A two-helix minibinder against nucleoid-associated protein DRQ53_04290

The target is the bacterial nucleoid-associated protein DRQ53_04290; the sequence used here may be one domain of it. Proteins of this class bind bacterial DNA and help organize it. Every structure and every outcome below is computed: models, not affinity measurements, decide which variant ranks higher.

Target sequence: MDMNKLMQQAQQMQSAMKDAQEKLADLSVEAESGGGSIKVKFNGKQELQAITIDPSVVNADEADLLEDLVLTAIQAGQRKASELAEKEMSRAAGPMAGGLGGLF

The site is mostly helical. One face runs from the target's M3 to Q21, a second from I74 to R79 and on through S82, E86, M89 and S90 to G101. The loop residues M1, D2, K45 and Q46 complete it. Methionines, leucines and alanines make much of this surface greasy, with glutamines around them and one prominent acid, E86.

Starting binder sequence: HEEESEEERERRERREELLKEVREAFRELIFVYNEEQKEMEEFAQDPDRPKSLSELLEYQERQQERDERFISNLSELIEIIKYLQQ

Backbone model:
């Protein structure tokens, strides 16, 4: 492989991974707890975007329950967002993701 | 068969050696990325402990650092190749 071809492949890989990183902001996942009483939304950059709480679980005497439900939903959302990000970045890596030295 | 001066042969041999070094650097970059992925998978797949939010956030940080490091190292390699082509 000559130097020009190596340059081209490095630039293509870098561009693909940068594009995937930008795309992550436009992707989203949702998670929930308490049978849907707590819902959360994350983007592909693993940033929490929204929390929705059903008023039926808001009870001042049971704040601990609400805290547990929110934490559970956030943990599930974070895990899904991490998995989405991994999937998209692995896809962008292309031949490298297959473990092959096919570039060389 | 083309004839080469000794100076042309030495220049060609230096260029071939530099190409080998750049190719090895690129191969090493990919190897490190894949090794970091394996370490992260081992961290994430311990089934005997509950995953705290703090553990999930640590995994996220390692993911982002791996990806940013790889992209940054690709940028450096590209700049080296550009220099060698001048």
């Amino acid at each position: 492989m000559d130097m020009n071809k190596l340059m081209q492949q490095a630039q293509q890989m870098q561009s693909a991974m940068k594009d995937a990183q930008e795309k992550l902001a436009d992707l989203s996942v949702e998670a929930e707890s308490g049978g849907g009483s707590i819902k959360v939304k994350f983007n592909g950059k693993q940033e929490l975007q929204a929390i929705t709480i059903d008023p039926s679980v808001v009870n001042a005497d049971e704040a601990d329950l609400l805290e547990d439900l929110v934490l559970t939903a956030i943990q599930a959302g974070q895990r899904k967002a991490s998995e989405l990000a991994e999937k998209e970045m692995s896809r962008a890596a292309g031949p490298m993701a297959g473990g092959l030295g096919g570039l060389f | 068969h083309e004839e080469e001066s000794e100076e042309e042969r030495e220049r060609r041999e230096r260029r071939e050696e530099l190409l080998k070094e750049v190719r090895e650097a690129f191969r090493e970059l990919i190897f490190v990325y894949n090794e970091e992925q394996k370490e992260m998978e081992e961290f994430a797949q311990d089934p005997d402990r509950p995953k705290s939010l703090s553990e999930l956030l640590e995994y996220q940080e390692r993911q982002q650092e791996r990806d940013e490091r790889f992209i940054s190292n690709l940028s450096e390699l590209i700049e080296i190749i550009k220099y060698l082509q001048q």

The binder is an 86-residue minibinder that meets the target with two helices. On helix 1, L19, V22, F26, I30 and Y33 face the target's nonpolar residues. On helix 2, L53 and L56 sit over I74, Q75, Q78 and R79, while F70, I71, L74, I78 and I81 line the face from M3 to K18. Each round applies one or more swaps to the incumbent, the best design so far, which at first is this starting binder.

Round 1. Three swaps on helix 2: R to Y at position 66, I to S at position 71 and L to M at position 84. In the incumbent, R66 forms a salt bridge with the target's E86, I71 lies against M17 and K18, and L84 against M3. Carrying all three, the complex with the target is predicted to be much less stable than the incumbent. The model cannot place the new side chains with confidence, so their contacts can't be read. Losing the positive charge opposite E86 may contribute, but the round doesn't separate the three. The incumbent stays.

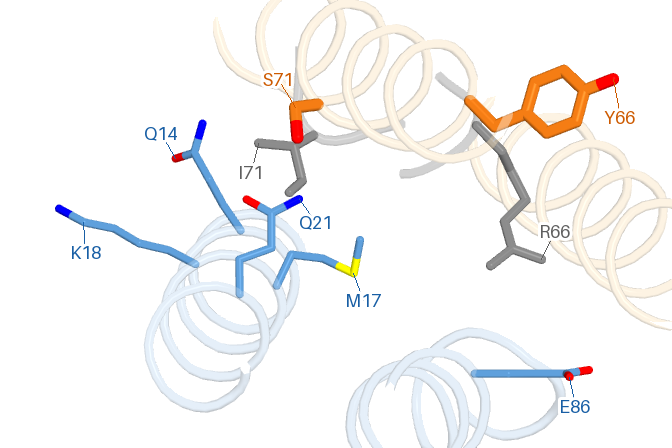
Close-up of R66Y and I71S, with the target's Q14, M17, K18, Q21 and E86; the old side chains are gray, the new ones orange and the target's residues blue. In every panel, a dashed line is a polar contact in that particular model; some don't hold up in repeat predictions, and the text doesn't count them.

Round 2. A single swap on helix 1: F to L at position 26. F26 sits among the target's L6, A10, M13 and L103. For this variant, the interface with the target is predicted to bind far worse. L26 meets only F104. Nearby, the binder's I30 picks up L100 while Y33 lets go of M96. The likely reason is size: leucine is smaller than phenylalanine and has no aromatic ring, so it probably fills this greasy pocket less well. The incumbent stays.

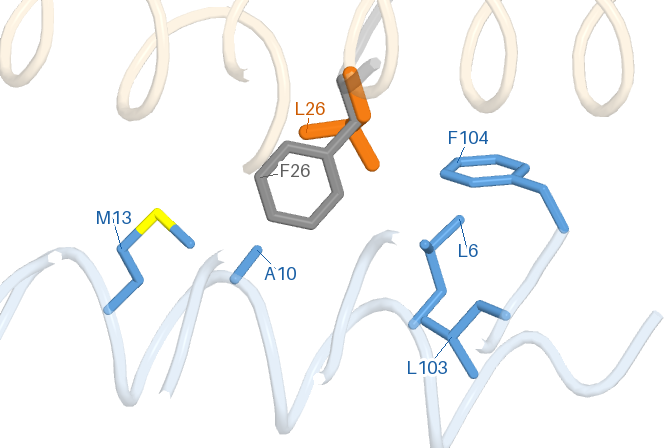
Close-up of F26L, with the target's L6, A10, M13, L103 and F104.

Round 3. D to E at position 67, on helix 2. D67 rests against the target's M89. With the swap in place, the binder is predicted to underperform the incumbent by a wide margin. E67 makes only faint contact with Q21 and M89. Further along, L53 loses I74 and Q78, and L56 loses Q75. In exchange, the binder's P50 touches Q75 and hydrogen-bonds to it through its own backbone, and Q60 bonds to the backbone of Q46. The charge is unchanged, so the extra length of glutamate is the probable problem. The swap is dropped.

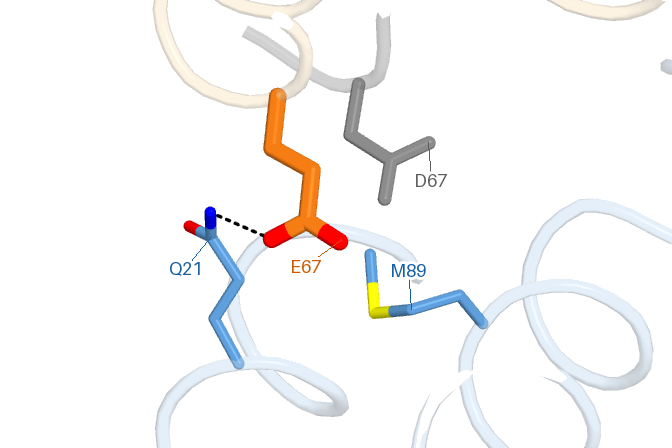
Close-up of D67E, with the target's Q21 and M89.

Round 4. Three swaps: K to R at position 51 in the loop, and S to A at position 75 and I to T at position 81 on helix 2. K51 only grazes the target's Q75, S75 hydrogen-bonds to Q14, and I81 covers M3, L6 and M7. By the model's reckoning, the triple variant is about as good a binder as the incumbent. R51 now sits near the like-charged R79, A75 has just a light touch on Q14, and T81 keeps M3 and M7 but not L6. Elsewhere, R23 gains M3 and I30 gains L100, while V22 loses L6, F26 loses M13 and Q85 loses M3. Small gains and losses may cancel, though the contacts don't prove it. The incumbent stays.

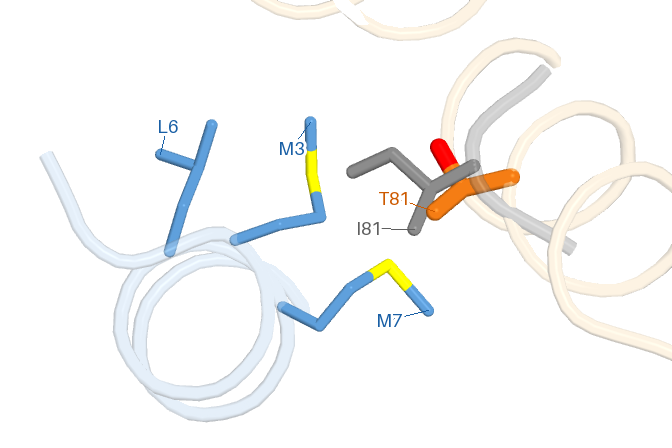
Close-up of I81T, with the target's M3, L6 and M7.

Round 5. Q to M at position 37, on helix 1. Q37 hydrogen-bonds to the target's E86. M37 in the binder: predicted to be a better binder than the incumbent. The new side chain gives up that bond and lies against S90, while I30 loses its contact with M96. On contacts alone the gain is not obvious. One possible reason is that methionine, being nonpolar, is easier to bury than glutamine, and E86 still has R66 and Q63 as partners. This variant becomes the incumbent, and M37 is carried forward.

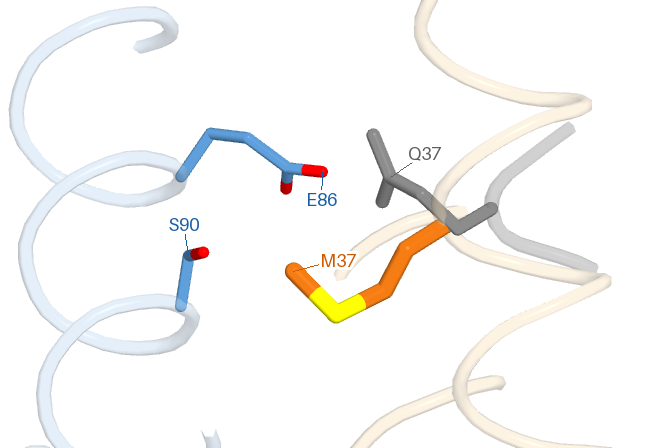
Close-up of Q37M, with the target's E86 and S90.

Round 6. R to E at position 66, on helix 2, tested alone. R66 holds its salt bridge with the target's E86. Carrying this swap, the complex with the target is predicted to be far less stable than the incumbent. E66 finds no lasting contact. The binder's E41 now lies near E86, another pairing of like charges; M37 loses S90, Q63 loses its bond to E86, and I78 loses Q14. Q60 does gain a hydrogen bond to Q78. The likely reason is plain: an acid replaces a base opposite an acid, so attraction becomes repulsion. The incumbent stays.

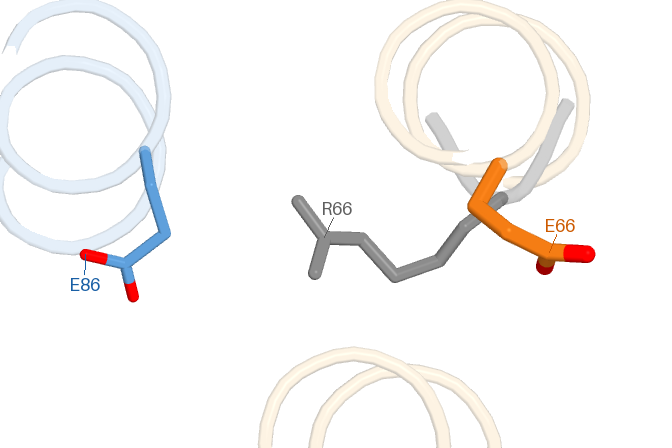
Close-up of R66E, with the target's E86.

Round 7. R to K at position 27, on helix 1. R27 lies against the target's F104. For this variant, the interface is predicted to bind about as well as the incumbent's. K27 keeps the same contact with F104, and nothing else changes noticeably. Both side chains are long and positively charged, which probably explains why one stands in for the other. With no gain to show, the swap isn't carried forward.

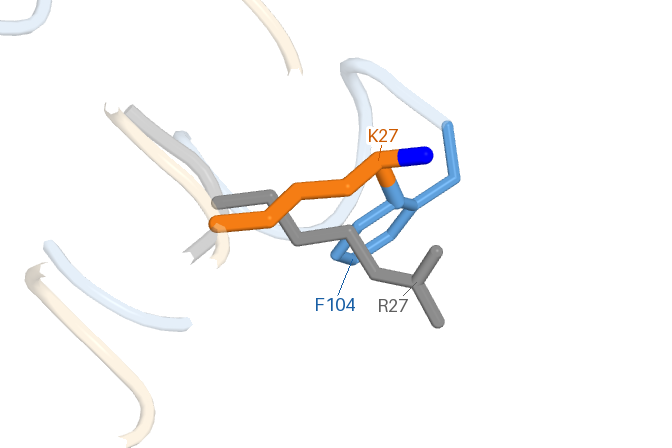
Close-up of R27K, with the target's F104.

Round 8. Three swaps: R to L at position 23 on helix 1, and F to W at position 70 and I to M at position 78 on helix 2. R23 hydrogen-bonds to the backbone of the target's M1 and touches L6; F70 lies on M13 and M17; I78 reaches M7, A10, Q11 and Q14. With all three in place, the binder is predicted to underperform the incumbent badly. L23 touches M1 and F104 but loses the bond, W70 keeps only M17, and M78 retains all four of its contacts. I71 gains Q14. Tryptophan's greater bulk may fit poorly at position 70, but the damage can't be assigned to one swap. The incumbent stays.

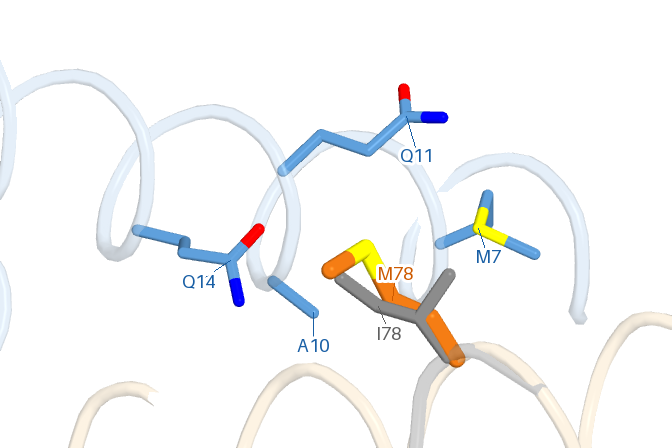
Close-up of I78M, with the target's M7, A10, Q11 and Q14.

Round 9. L to I at position 18, on helix 1. L18 has no lasting contact with the target. By the model's reckoning, the variant is about as good a binder as the incumbent. I18 makes no lasting contact either. The two side chains are equal in size and both nonpolar, so a small effect away from the interface is unsurprising. The incumbent stays.

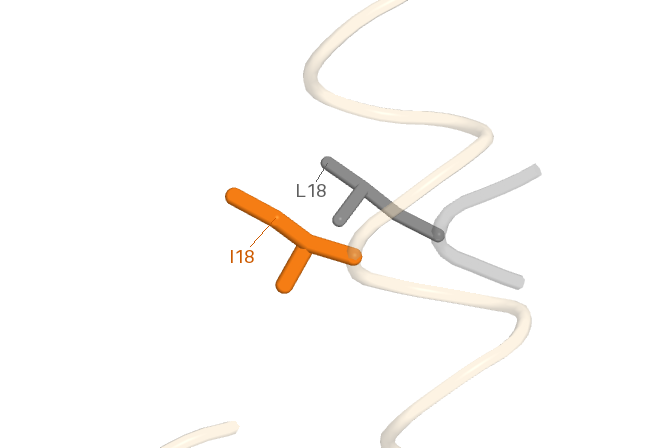
Close-up of L18I, where no target residue is near enough to be drawn.

Round 10. Three swaps: R to V at position 27 on helix 1, and L to K at position 57 and D to G at position 67 on helix 2. R27 lies against the target's F104, L57 skims Q78, and D67 rests on M89. This trio in the binder: predicted to be a much poorer binder than the incumbent. The model gives no reliable placement, so there are no new contacts to interpret. Glycine removes the whole side chain at position 67, a plausible source of harm, yet the other two swaps can't be cleared. The incumbent stays.

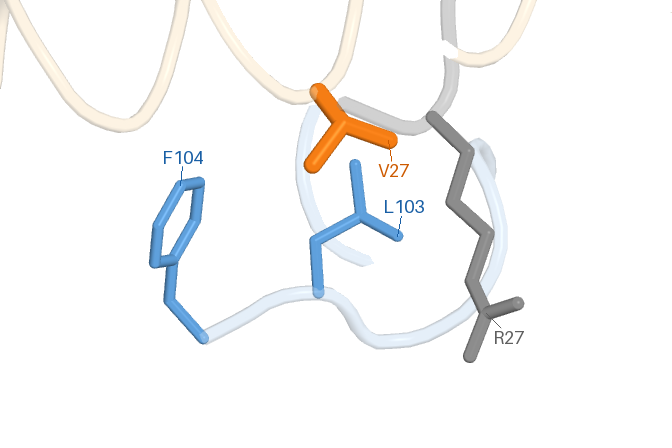
Close-up of R27V, with the target's L103 and F104.

Round 11. Three swaps: R to D at position 23 on helix 1, and Y to V at position 59 and L to I at position 84 on helix 2. R23 hydrogen-bonds to the backbone of the target's M1 and touches L6, Y59 lies against S82, and L84 has no lasting contact. Carrying all three, the complex with the target is predicted to be more stable than the incumbent. D23 rests on M1 and L6, V59 only brushes S82, and I84 now meets M3; R27 loses F104. The new nonpolar contact at I84 may help, but the three can't be told apart. D23, V59 and I84 join M37 in the new incumbent.

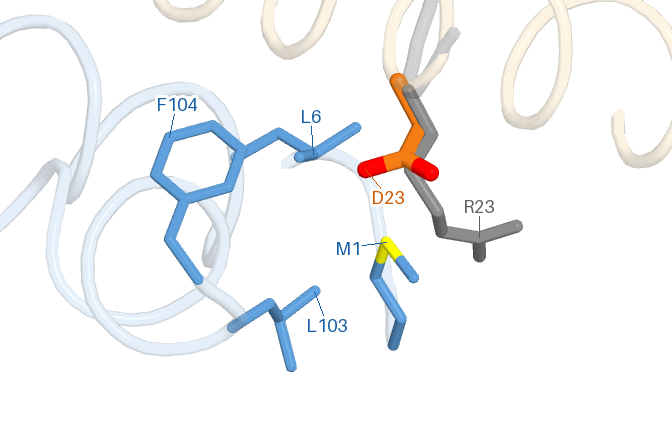
Close-up of R23D, with the target's M1, L6, L103 and F104.

Round 12. Y to F at position 33, on helix 1. Y33 lies against the target's M17 and A93. For this variant, the interface is predicted to bind about as well as the incumbent's. F33 keeps both contacts, and M37 gains one with E86. The swap removes only a hydroxyl and leaves the aromatic ring, so the ring probably does most of the work here. The incumbent stays.

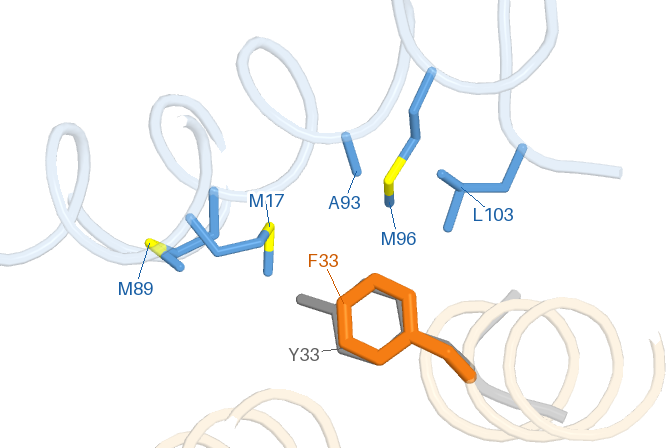
Close-up of Y33F, with the target's M17, M89, A93, M96 and L103.

Round 13. Three swaps: F to K at position 31 on helix 1, and D to K at position 67 and I to L at position 81 on helix 2. F31 skims the target's L100, D67 rests on M89, and I81 covers M3, L6 and M7. With these in place, the binder is predicted to fall far short of the incumbent. The whole binder shifts on the target. K31 has no lasting contact, K67 is only loosely near Q21, and L81 keeps L6 and M7. Q60 bonds to the backbone of Q46, but L19 loses D2, F26 loses Q9 and M37 loses S90. Reversing the charge at position 67 is one suspect among three. The incumbent stays.

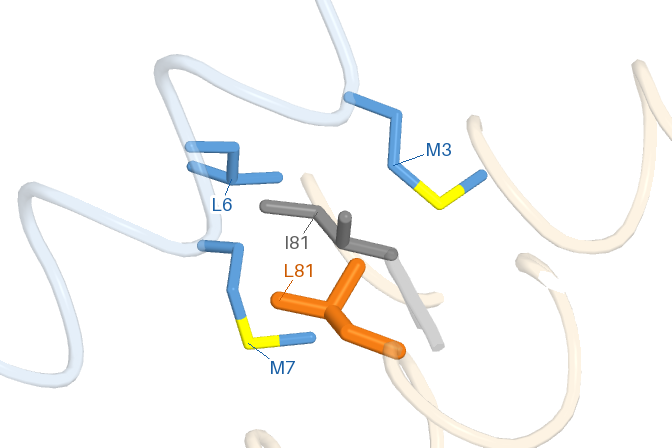
Close-up of I81L, with the target's M3, L6 and M7.

Round 14. Three swaps: E to R at position 41 on helix 1, and L to K at position 57 and E to D at position 68 on helix 2. E41 and E68 have no lasting contact with the target, and L57 only skims Q78. By the model's reckoning, the variant is about as good a binder as the incumbent. R41 and K57 hold nothing firmly, while D68 forms a hydrogen bond to Q21. L53 trades Q78 for L71 and Q75. These positions contribute little to begin with, which probably explains the small effect. The incumbent stays.

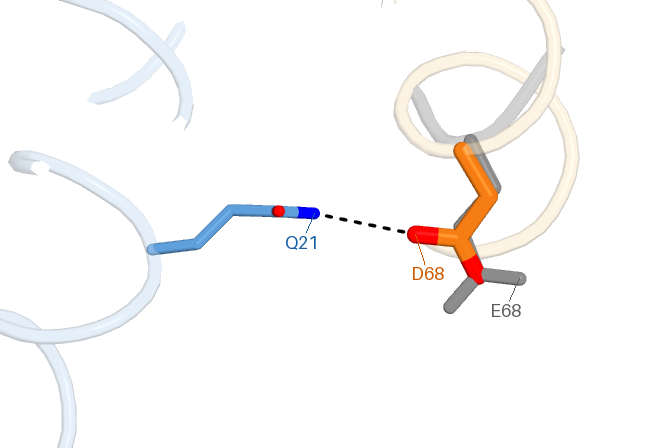
Close-up of E68D, with the target's Q21.

Round 15. Three swaps: K to A at position 51 in the loop, and D to E at position 67 and I to A at position 81 on helix 2. K51 grazes the target's Q75, D67 rests on M89, and I81 covers M3, L6 and M7. This combination in the binder: predicted to be a far poorer binder than the incumbent. No placement is reliable enough to read contacts from. D67E was already costly alone in round 3, so it may well account for much of the loss; alanine's small size at position 81 could add to it. The incumbent stays.

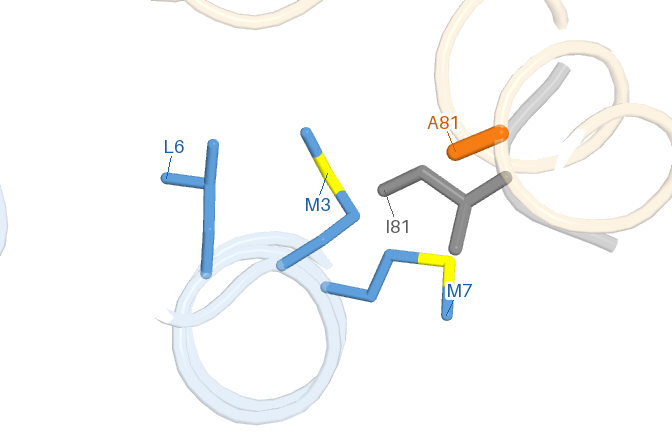
Close-up of I81A, with the target's M3, L6 and M7.

Round 16. L to V at position 56, on helix 2. L56 spans the target's Q75, Q78 and R79. Carrying this swap, the complex with the target is predicted to be less stable than the incumbent, a plain loss rather than a collapse. V56 reaches only Q78. L57 gains Q78 and L53 loses it. Valine is shorter than leucine, which probably explains the lost reach. The incumbent stays.

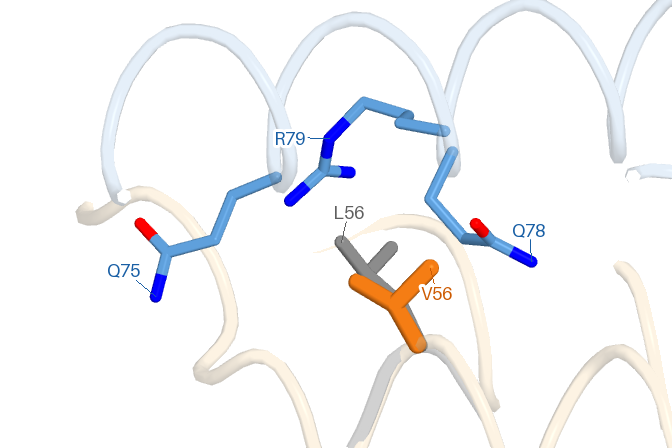
Close-up of L56V, with the target's Q75, Q78 and R79.

Round 17. Three swaps on helix 2: Q to A at position 60, I to L at position 81 and Q to R at position 85. Q60 lies on the target's Q46, I81 covers M3, L6 and M7, and Q85 touches M3 and hydrogen-bonds to N4. For this variant, the interface is predicted to bind about as well as the incumbent's. A60 has only slight contact with Q46, Q78 and S82; L81 keeps L6 and M7; R85 keeps M3 but not the bond to N4. L57 gains Q78, while L19 loses D2 and V22 loses L6. Leucine matches isoleucine in size, so position 81 may change little. The incumbent stays.

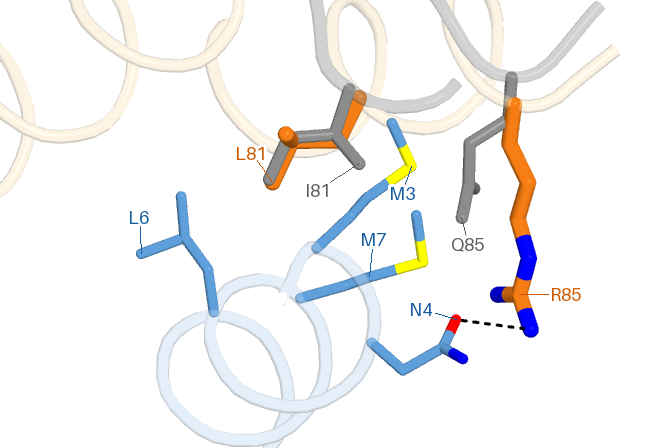
Close-up of I81L and Q85R, with the target's M3, N4, L6 and M7.

The overall best is therefore the incumbent from round 11: the starting binder with D23, M37, V59 and I84. It is predicted to bind better than the start, and its modelled interface is confident.

Final binder sequence: HEEESEEERERRERREELLKEVDEAFRELIFVYNEEMKEMEEFAQDPDRPKSLSELLEVQERQQERDERFISNLSELIEIIKYIQQ

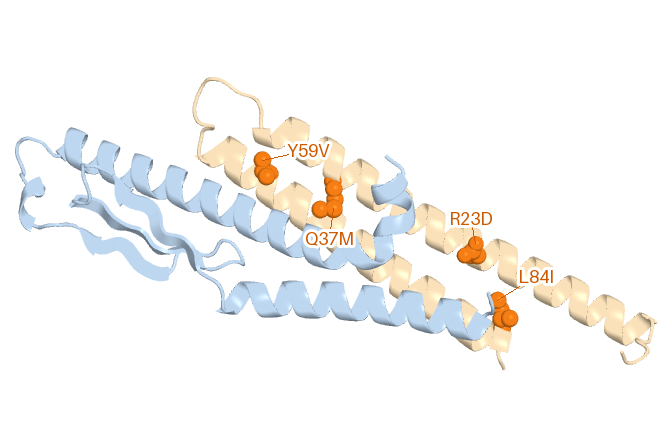
The whole final complex, target pale blue and binder pale orange, with the side chains that differ from the start shown as orange spheres.

What this target wants from a binder, as far as the predictions go, is a nonpolar core with a few well-placed charges. On helix 1, they favor phenylalanine at position 26, where leucine alone is costly, and an aromatic ring at position 33, with or without its hydroxyl. Methionine at position 37 is favored over glutamine. On helix 2, leucine at position 56 is favored over the shorter valine.

Two charged positions stand out. Position 66 calls for arginine opposite the target's E86; an acid there is strongly disfavored, and tyrosine appears only in a failed trio. Position 67 calls for aspartate: glutamate fails alone, and glycine and lysine appear only in losing combinations.

Other lessons are looser. Aspartate at 23, valine at 59 and isoleucine at 84 are favored as a set, with no way to divide the credit. Position 81 seems to accept leucine or threonine in some company, while alanine is untested alone. Lysine can replace arginine at position 27. The hydrogen bonds from S75 and Q85 look dispensable in the combinations tried. Tryptophan at 70 and serine at 71 remain doubtful, since neither was tried alone. The main things to avoid are a negative charge facing E86, a smaller side chain at positions 26 or 56, and any change to the aspartate at 67.